Scientist: The target is a DUF7352 domain-containing protein from Pseudomonadota, possibly just one domain of it: MTSTVWKATLQLRDVQDITVPEGAEMLTAREQHGQVCVWFKCDPLALKVKRRIALVGTGHPAPDDARYLGSAHLDGGHLILHVFERGAS

The starting design is a 93-residue minibinder: QRENLFAFALARNGNGNDNVAFTEEQLRRFLERKGYLKAFIEHIISSARKLAEEGLSPYDILVELAKRSKPHKQAMREFAKENYGEDIAKKLQ

This is the structural model for those sequences.
């Protein structure tokens, strides 16, 4: 049984659920190729569960009881989105 | 009542589709209805406002915004498709 690193590409929504292997360890969130992505370490054979992700712009209210994963810089740095996982506190 | 300058500035500018006409409020309501996050909506509206002040037609505003990033292209194509049809939407790159 071997851990691996997978990527999920996020939609530009305030809150969304992503489907990941159970027990996945959220690593970081960054921009890649014009999209907001999150990387996580997981067992690819584990059953899939939903995790809740929030995107927040600078100056907007940040979610309470959420873990910061990273920030994505879009549109040449003119749009910065901060990525949080909710329910992980 | 008093509309954003987008609507007034839409008249017959540019070498494009004269049927493309929208207000700032129409674009904002569309993006909100589609569920785009607040920061992205504010960013798009701010960018559109600046382009209108620079004299771009409504059609040219959509064209320019669509070039900024993948999410910009998706949002502008969706707006154009719903309001002006697939042929207009396909022109946004």
């Amino acid at each position: 049984m071997t851990s691996t690193v997978w990527k999920a590409t996020l939609q530009l929504r305030d809150v969304q659920d992503i489907t990941v292997p159970e027990g996945a360890e959220m690593l970081t969130a960054r921009e890649q190729h014009g999209q907001v992505c999150v990387w996580f370490k997981c067992d690819p054979l584990a059953l899939k569960v939903k995790r809740r992700i929030a995107l927040v712009g600078t100056g907007h209210p940040a979610p309470d009881d959420a873990r910061y994963l990273g920030s994505a810089h879009l549109d040449g740095g003119h749009l910065i989105l901060h990525v949080f996982e909710r329910g992980a506190s | 009542q008093r509309e954003n300058l987008f609507a007034f500035a839409l008249a017959r500018n540019g070498n494009g589709n004269d049927n493309v006409a929208f207000t700032e409020e129409q674009l904002r309501r569309f993006l909100e209805r589609k569920g785009y996050l607040k920061a992205f909506i504010e960013h798009i509206i701010s960018s559109a406002r600046k382009l209108a002040e620079e004299g771009l037609s409504p059609y040219d505003i959509l064209v320019e915004l669509a070039k900024r990033s993948k999410p910009h292209k998706q949002a502008m194509r969706e707006f154009a498709k719903e309001n002006y049809g697939e042929d207009i939407a396909k022109k946004l790159q």

How does it sit on the target?

Colleague: Every structure and binding outcome here is a prediction from modelling, not a measurement. The binder's loop residue L37 makes a backbone hydrogen bond with target L12 and nestles among L12, R13, D14, L55 and L81. Along binder helix 2, K38 pairs with target D14, A39 and E42 meet target H60, F40 rests on target leucines, and H43 hydrogen-bonds to target D75. Binder R68 and H72, from helices 3 and 4, also reach that aspartate.

Scientist: Suppose A39->L + P71->V were present in the first round. Would the predicted binding be poorer?

Colleague: Yes, poorer. Binder residue 39 moves from target H60 to L79, while V71 in helix 4 keeps target L12 and adds Q35 and a backbone hydrogen bond with G34. But binder L37 leaves target L55 and L81, and K38 loses its salt bridge. Neither substitution can be blamed separately.

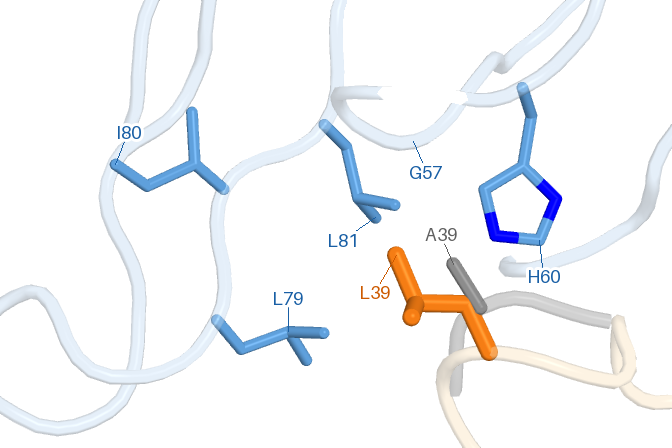
A39->L near target G57, H60, L79 and L81, with the old side chain gray, the new one orange and target residues blue. The close-ups each come from a single predicted structure, whose polar contacts are dashed; the text counts only contacts that most of the models share.

Scientist: Is modelled binding diminished in the H43->V variant?

Colleague: Yes, greatly. The histidine hydrogen-bonds to target D75 and lies against H78 and L79, whereas the valine variant cannot be placed reliably on the target. A short, nonpolar side chain probably lacks both the reach and the chemistry for this spot.

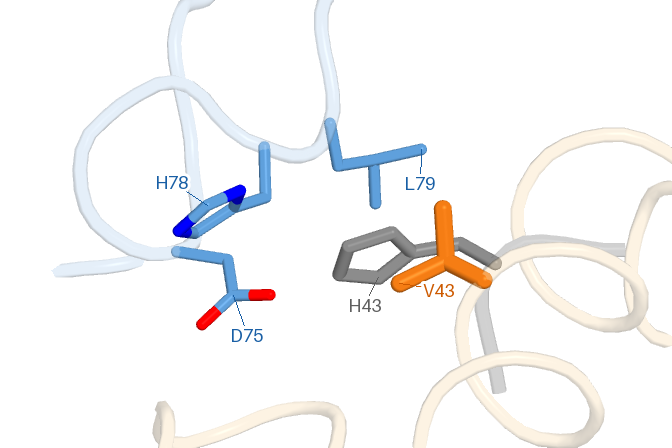
H43->V beside target D75, H78 and L79.

Scientist: Which direction does predicted affinity move with K38->P?

Colleague: It stays about where it is. Lysine offers target D14 a salt bridge and a backbone hydrogen bond, while proline only grazes D14 and H60. Proline often suits the start of a helix, which may offset those losses. The starting sequence remains the working design.

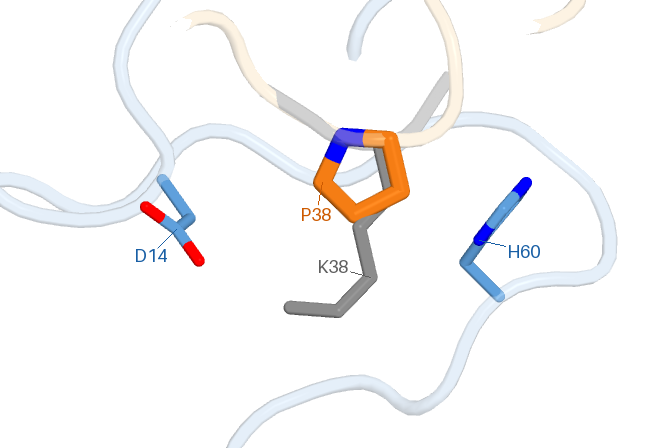
K38->P beside target D14 and H60.

Scientist: Can you tell me whether A39->E is expected to make a weaker binder?

Colleague: Yes, a weaker one. Where alanine simply touches target H60, glutamate hydrogen-bonds to it and reaches G57 and L79. However, binder E42 loses its own bond to that histidine, and K38 its salt bridge to target D14. The larger residue seems to compete with existing interactions.

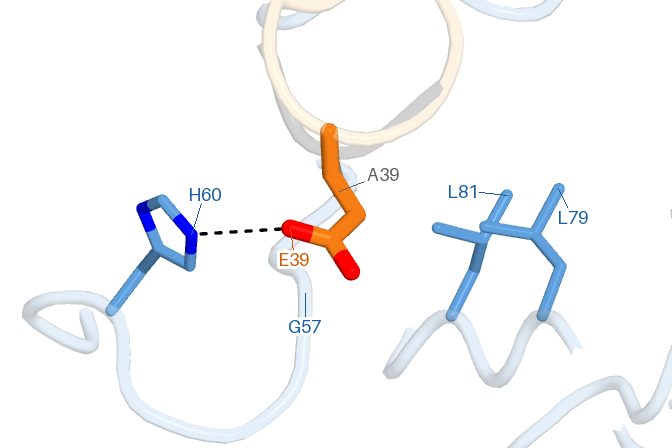
A39->E among target G57, H60, L79 and L81.

Scientist: Would F40->T + R68->Y be a stronger or a weaker candidate?

Colleague: Far weaker, by prediction, with no dependable bound arrangement. The pair removes both the phenyl ring lying on target L12 and L79 and the positive charge paired with target D75. Either loss could matter.

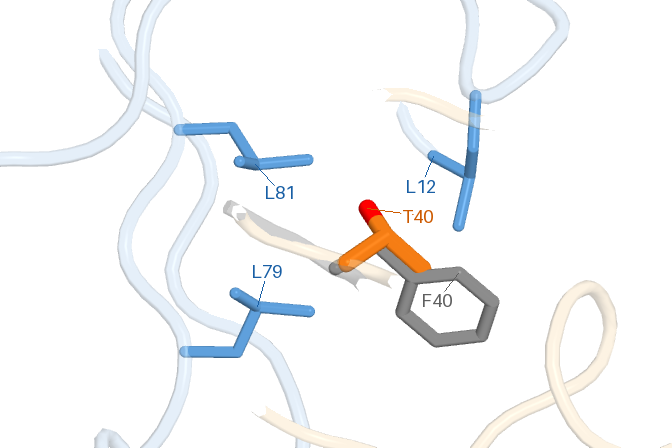
F40->T near target L12, L79 and L81.

Scientist: True or false: G35->Q + Y36->V would cost some predicted binding.

Colleague: False; it is roughly retained. In the binder's loop, the new glutamine hydrogen-bonds to target R13, which glycine only brushes, and residue 36 hardly meets target L12 in either form. Binder K70 loses contact with target Q35. The pair is not carried forward.

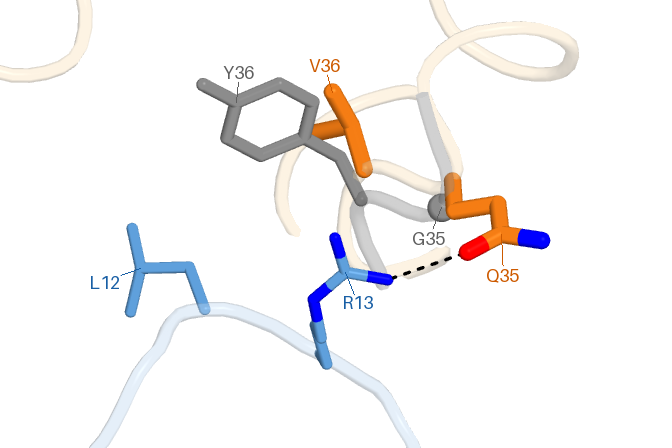
G35->Q + Y36->V beside target L12 and R13.

Scientist: Suppose K34->H + H72->F were present. Would this be a poorer binder in the model?

Colleague: No, a better one, and both enter the working design. Binder residue 34, in helix 1, keeps its backbone bond to target R13, and residue 72 still lies against target D75. Binder S69 and P71 gain contact with target G34 and Q35, though F40 slips off target L79 and R68 fits less closely against D75. Phenylalanine may seat helix 4 better, but the credit belongs to the pair.

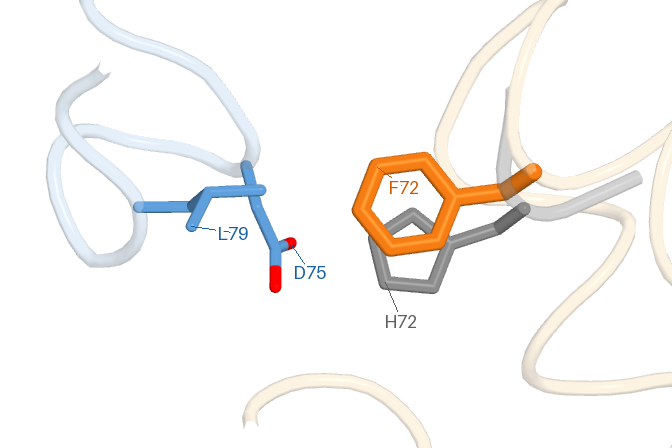
H72->F near target D75 and L79.

Scientist: Is computed binding diminished with L37->A + F40->Y?

Colleague: Yes, sharply. Alanine keeps the backbone bond to target L12 but gives up leucine's close fit against L12, L55 and L81. Tyrosine touches target L79 as well as L12, and binder F72 leaves target D75. An unfilled space or a poorly placed hydroxyl could be responsible; this round cannot separate them.

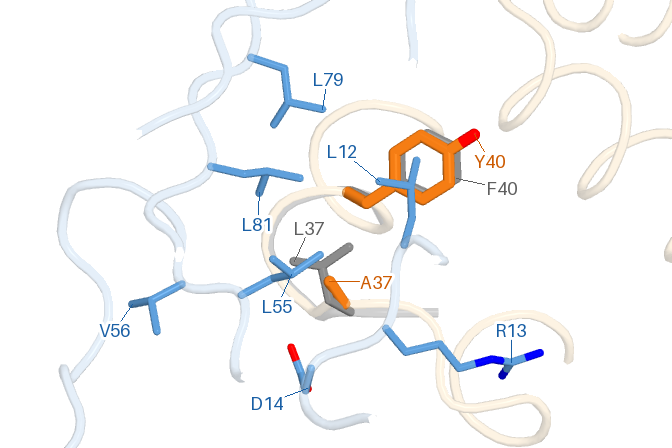
L37->A + F40->Y among target L12, R13, D14, L55, L79 and L81.

Scientist: Which way does expected affinity move with G35->T + Y36->H?

Colleague: Steeply downward. Binder T35 bonds to the backbone of target L12, and the previously peripheral residue 36 makes backbone bonds with L12 and D14. Meanwhile, binder H34 and L37 lose their backbone bonds to target R13 and L12, and R68 loses its salt bridge. The loop appears to rearrange at the expense of better contacts.

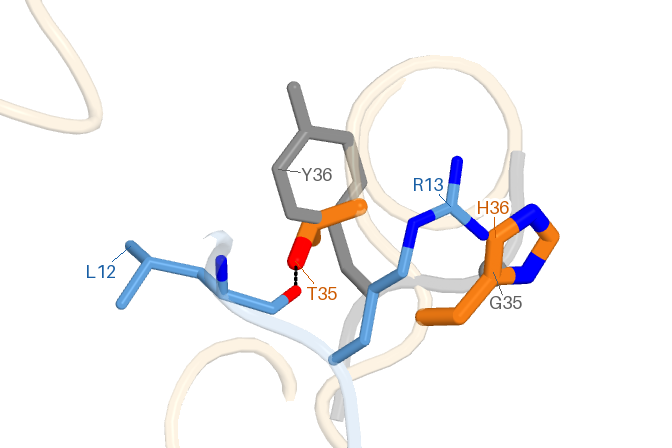
G35->T + Y36->H beside target L12 and R13.

Scientist: I wonder whether H43->D makes the predicted binding weaker.

Colleague: Yes, much weaker. Histidine's hydrogen bond to target D75 and its contacts with H78 and L79 give way to a negative charge beside D75, which probably repels it. Binder E42 also loses its bond to target H60.

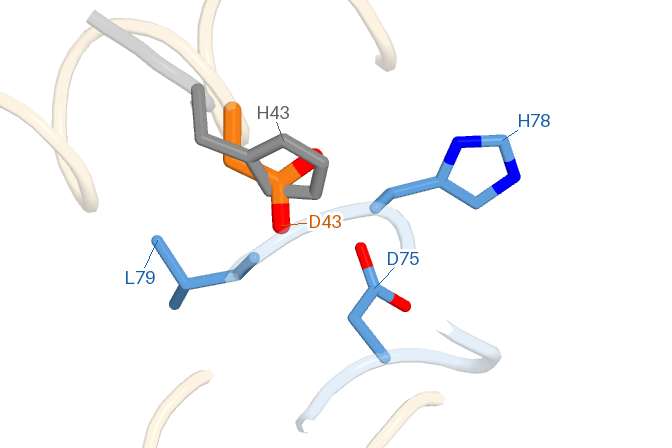
H43->D beside target D75, H78 and L79.

Scientist: Would L37->N be a stronger or a weaker candidate for binding?

Colleague: Stronger, the prediction says, and it joins the working design. Asparagine keeps the backbone bond with target L12 and trades leucine's nonpolar contacts on L55 and L81 for hydrogen bonds to D14 and the backbone of L55. Similar in size to leucine, it seems to satisfy polar groups that leucine merely covers. Binder F40 also regains target L79, and R68 settles against target D75.

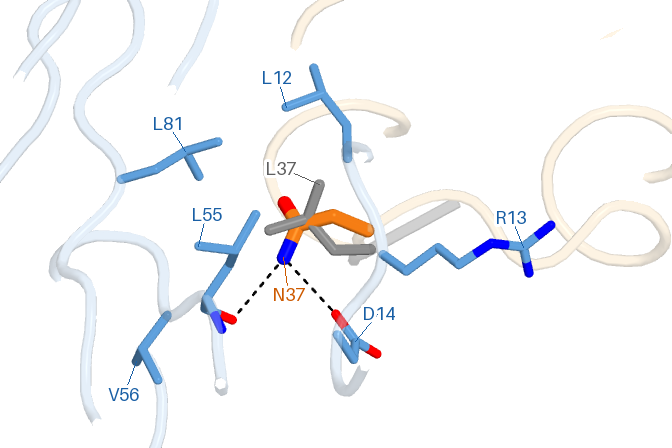
L37->N among target L12, R13, D14, L55 and L81.

Scientist: True or false: F72->K would cost some modelled binding.

Colleague: True, a great deal. Lysine replaces the ring's contact on target D75 with a salt bridge, but binder R68 loses its own bridge there, and S69 leaves target G34. The added positive charge apparently displaces the aspartate's existing partner.

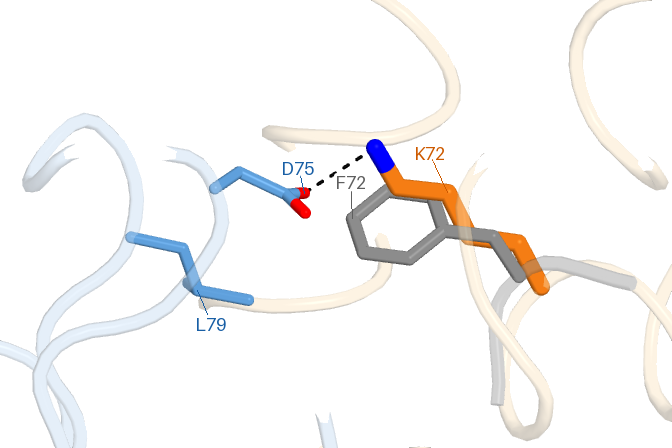
F72->K near target D75 and L79.

Scientist: Suppose F40->P were present. Would the expected binding be poorer?

Colleague: Yes, poorer. Proline still touches target L12 and L79, but the neighboring loop shifts its contacts, and binder K38 loses its hydrogen bond and salt bridge to target D14. The smaller, constrained residue may change how helix 2 sits.

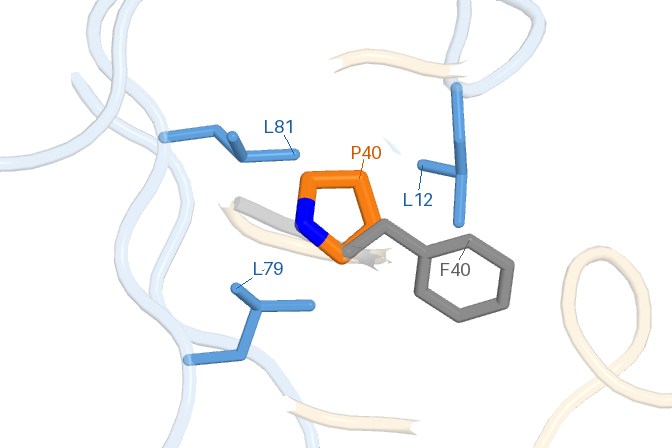
F40->P near target L12, L79 and L81.

Scientist: Is predicted binding diminished in the A39->P variant?

Colleague: Yes, diminished. Alanine only skims the target in the working design, whereas proline presses on target G57, H60 and L81, with nothing lost elsewhere. The contacts don't explain the decline.

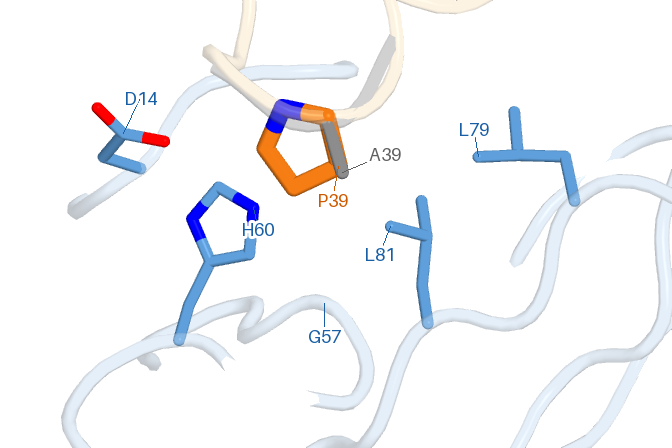
A39->P among target D14, G57, H60, L79 and L81.

Scientist: Which direction does computed affinity move with R68->K?

Colleague: Upward, so the working design takes it on. From helix 3, lysine lies against target D75 and forms a salt bridge, just as arginine does. Its more compact charged group may fit better, but the contacts show no reason for the gain.

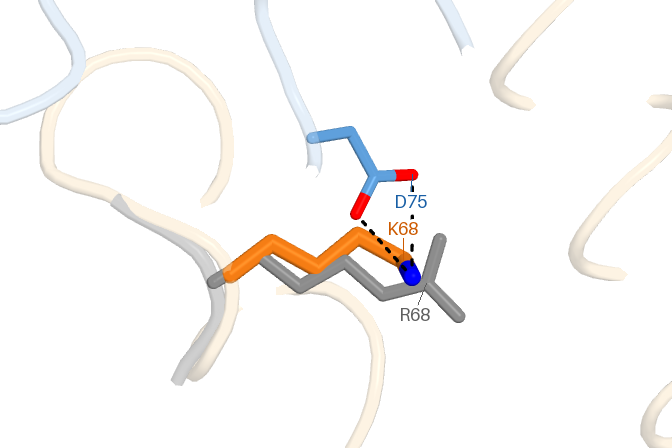
R68->K beside target D75.

Scientist: Can you tell me if Y36->D makes a weaker binder in the model?

Colleague: Yes, far weaker. Unlike the loosely engaged tyrosine, aspartate forms a salt bridge with target R13 and a backbone bond with L12. Yet binder H34 loses its bond to target R13, and K68 leaves target D75. Similar losses accompany G35->T + Y36->H, suggesting that drawing residue 36 onto the target unsettles the wider interface.

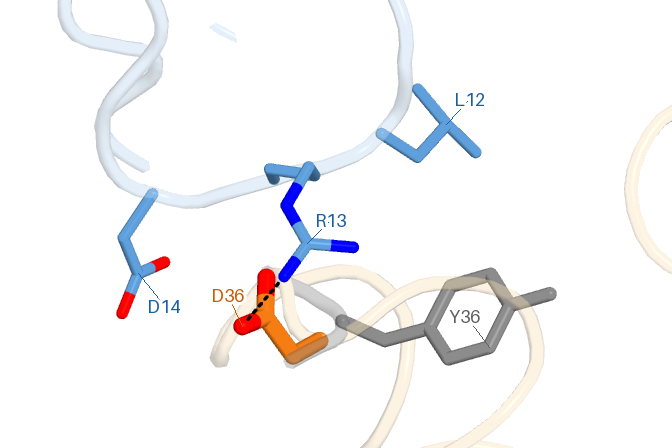
Y36->D beside target L12, R13 and D14.

Scientist: Would N37->W make a stronger or a weaker candidate?

Colleague: Much weaker, as modelled, and no trustworthy placement emerges. Tryptophan cannot reproduce asparagine's hydrogen bonding to target D14 and the L55 backbone, and is probably too bulky for a site that accepts leucine or asparagine.

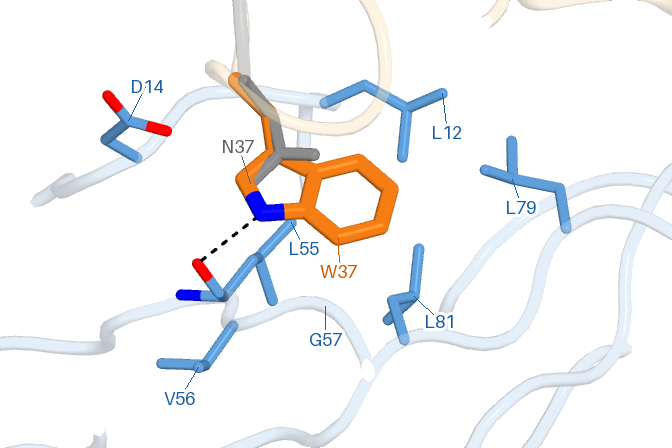
N37->W among target L12, D14, L55, V56 and L81.

Scientist: True or false: F40->V would cost some expected binding.

Colleague: True, some is lost. Valine keeps target L12 but exchanges L79 for L81, and the binder's loop shifts much as it does with proline here. A short side chain seems a poor replacement for the broad phenyl ring.

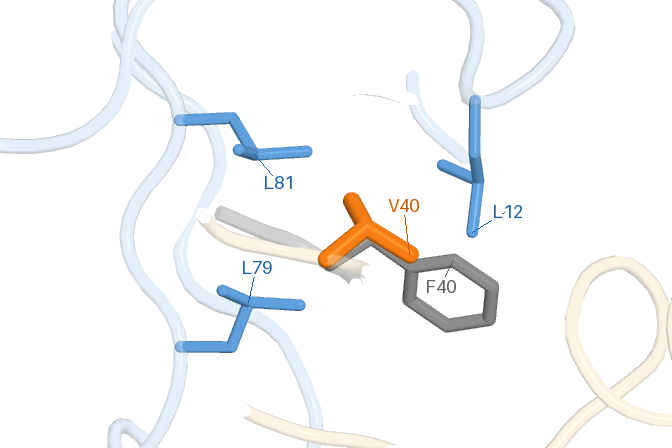
F40->V near target L12, L79 and L81.

Scientist: Suppose F40->Y were present on its own. Would predicted binding be poorer?

Colleague: Yes, far poorer. The ring still rests on target L12 and L79, but binder S69 loses a hydrogen bond to the backbone of target G34, and K70 leaves target Q35. Placing a hydroxyl among leucines may be costly. This also means the result for L37->A + F40->Y cannot be pinned on alanine.

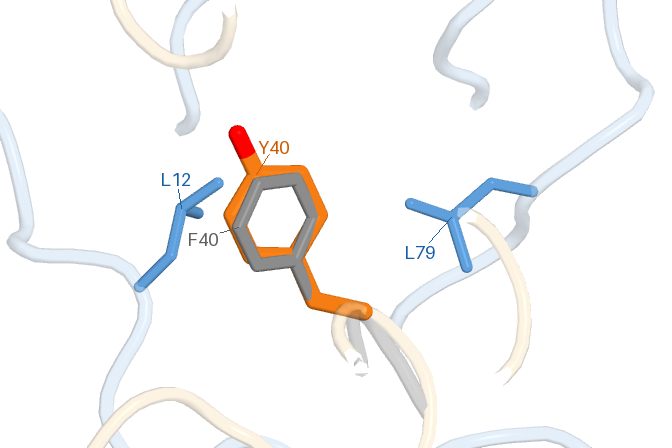
F40->Y near target L12 and L79.

Scientist: Which design is best overall?

Colleague: The one carrying K34->H + L37->N + R68->K + H72->F. It is predicted to bind far better than the start, with a confidently modelled interface. Its sequence is: QRENLFAFALARNGNGNDNVAFTEEQLRRFLERHGYNKAFIEHIISSARKLAEEGLSPYDILVELAKKSKPFKQAMREFAKENYGEDIAKKLQ

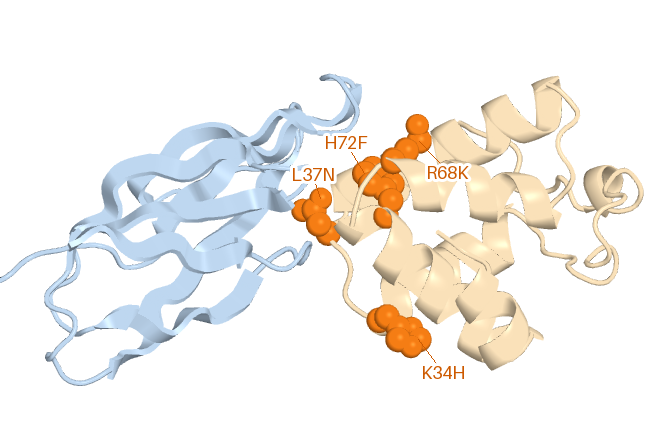
The whole final complex, with the target pale blue, the binder pale orange and side chains that differ from the start as orange spheres.

Scientist: What does this target want from a binder?

Colleague: Around target L12, the predictions favor a backbone hydrogen bond from binder position 37, with an asparagine side chain there to bond with target D14 and the L55 backbone. They favor phenylalanine at binder 40, spanning target L12 and L79, and a small alanine at 39.

Around target D75, they favor a hydrogen-bonding histidine at binder 43 and a salt bridge from 68, with lysine ahead of arginine. Phenylalanine at binder 72 suits this patch too, though its gain is seen only together with histidine at 34.

They disfavor tryptophan at binder 37, larger residues at 39, smaller or hydroxyl-bearing ones at 40, valine or aspartate at 43, and a competing lysine at 72. Position 38 tolerates proline, and 35 and 36 tolerate glutamine with valine, but substitutions that draw 36 onto the target fare badly. A new hydrogen bond or salt bridge often accompanies weaker predicted binding here, so each has to be weighed against the contacts it displaces.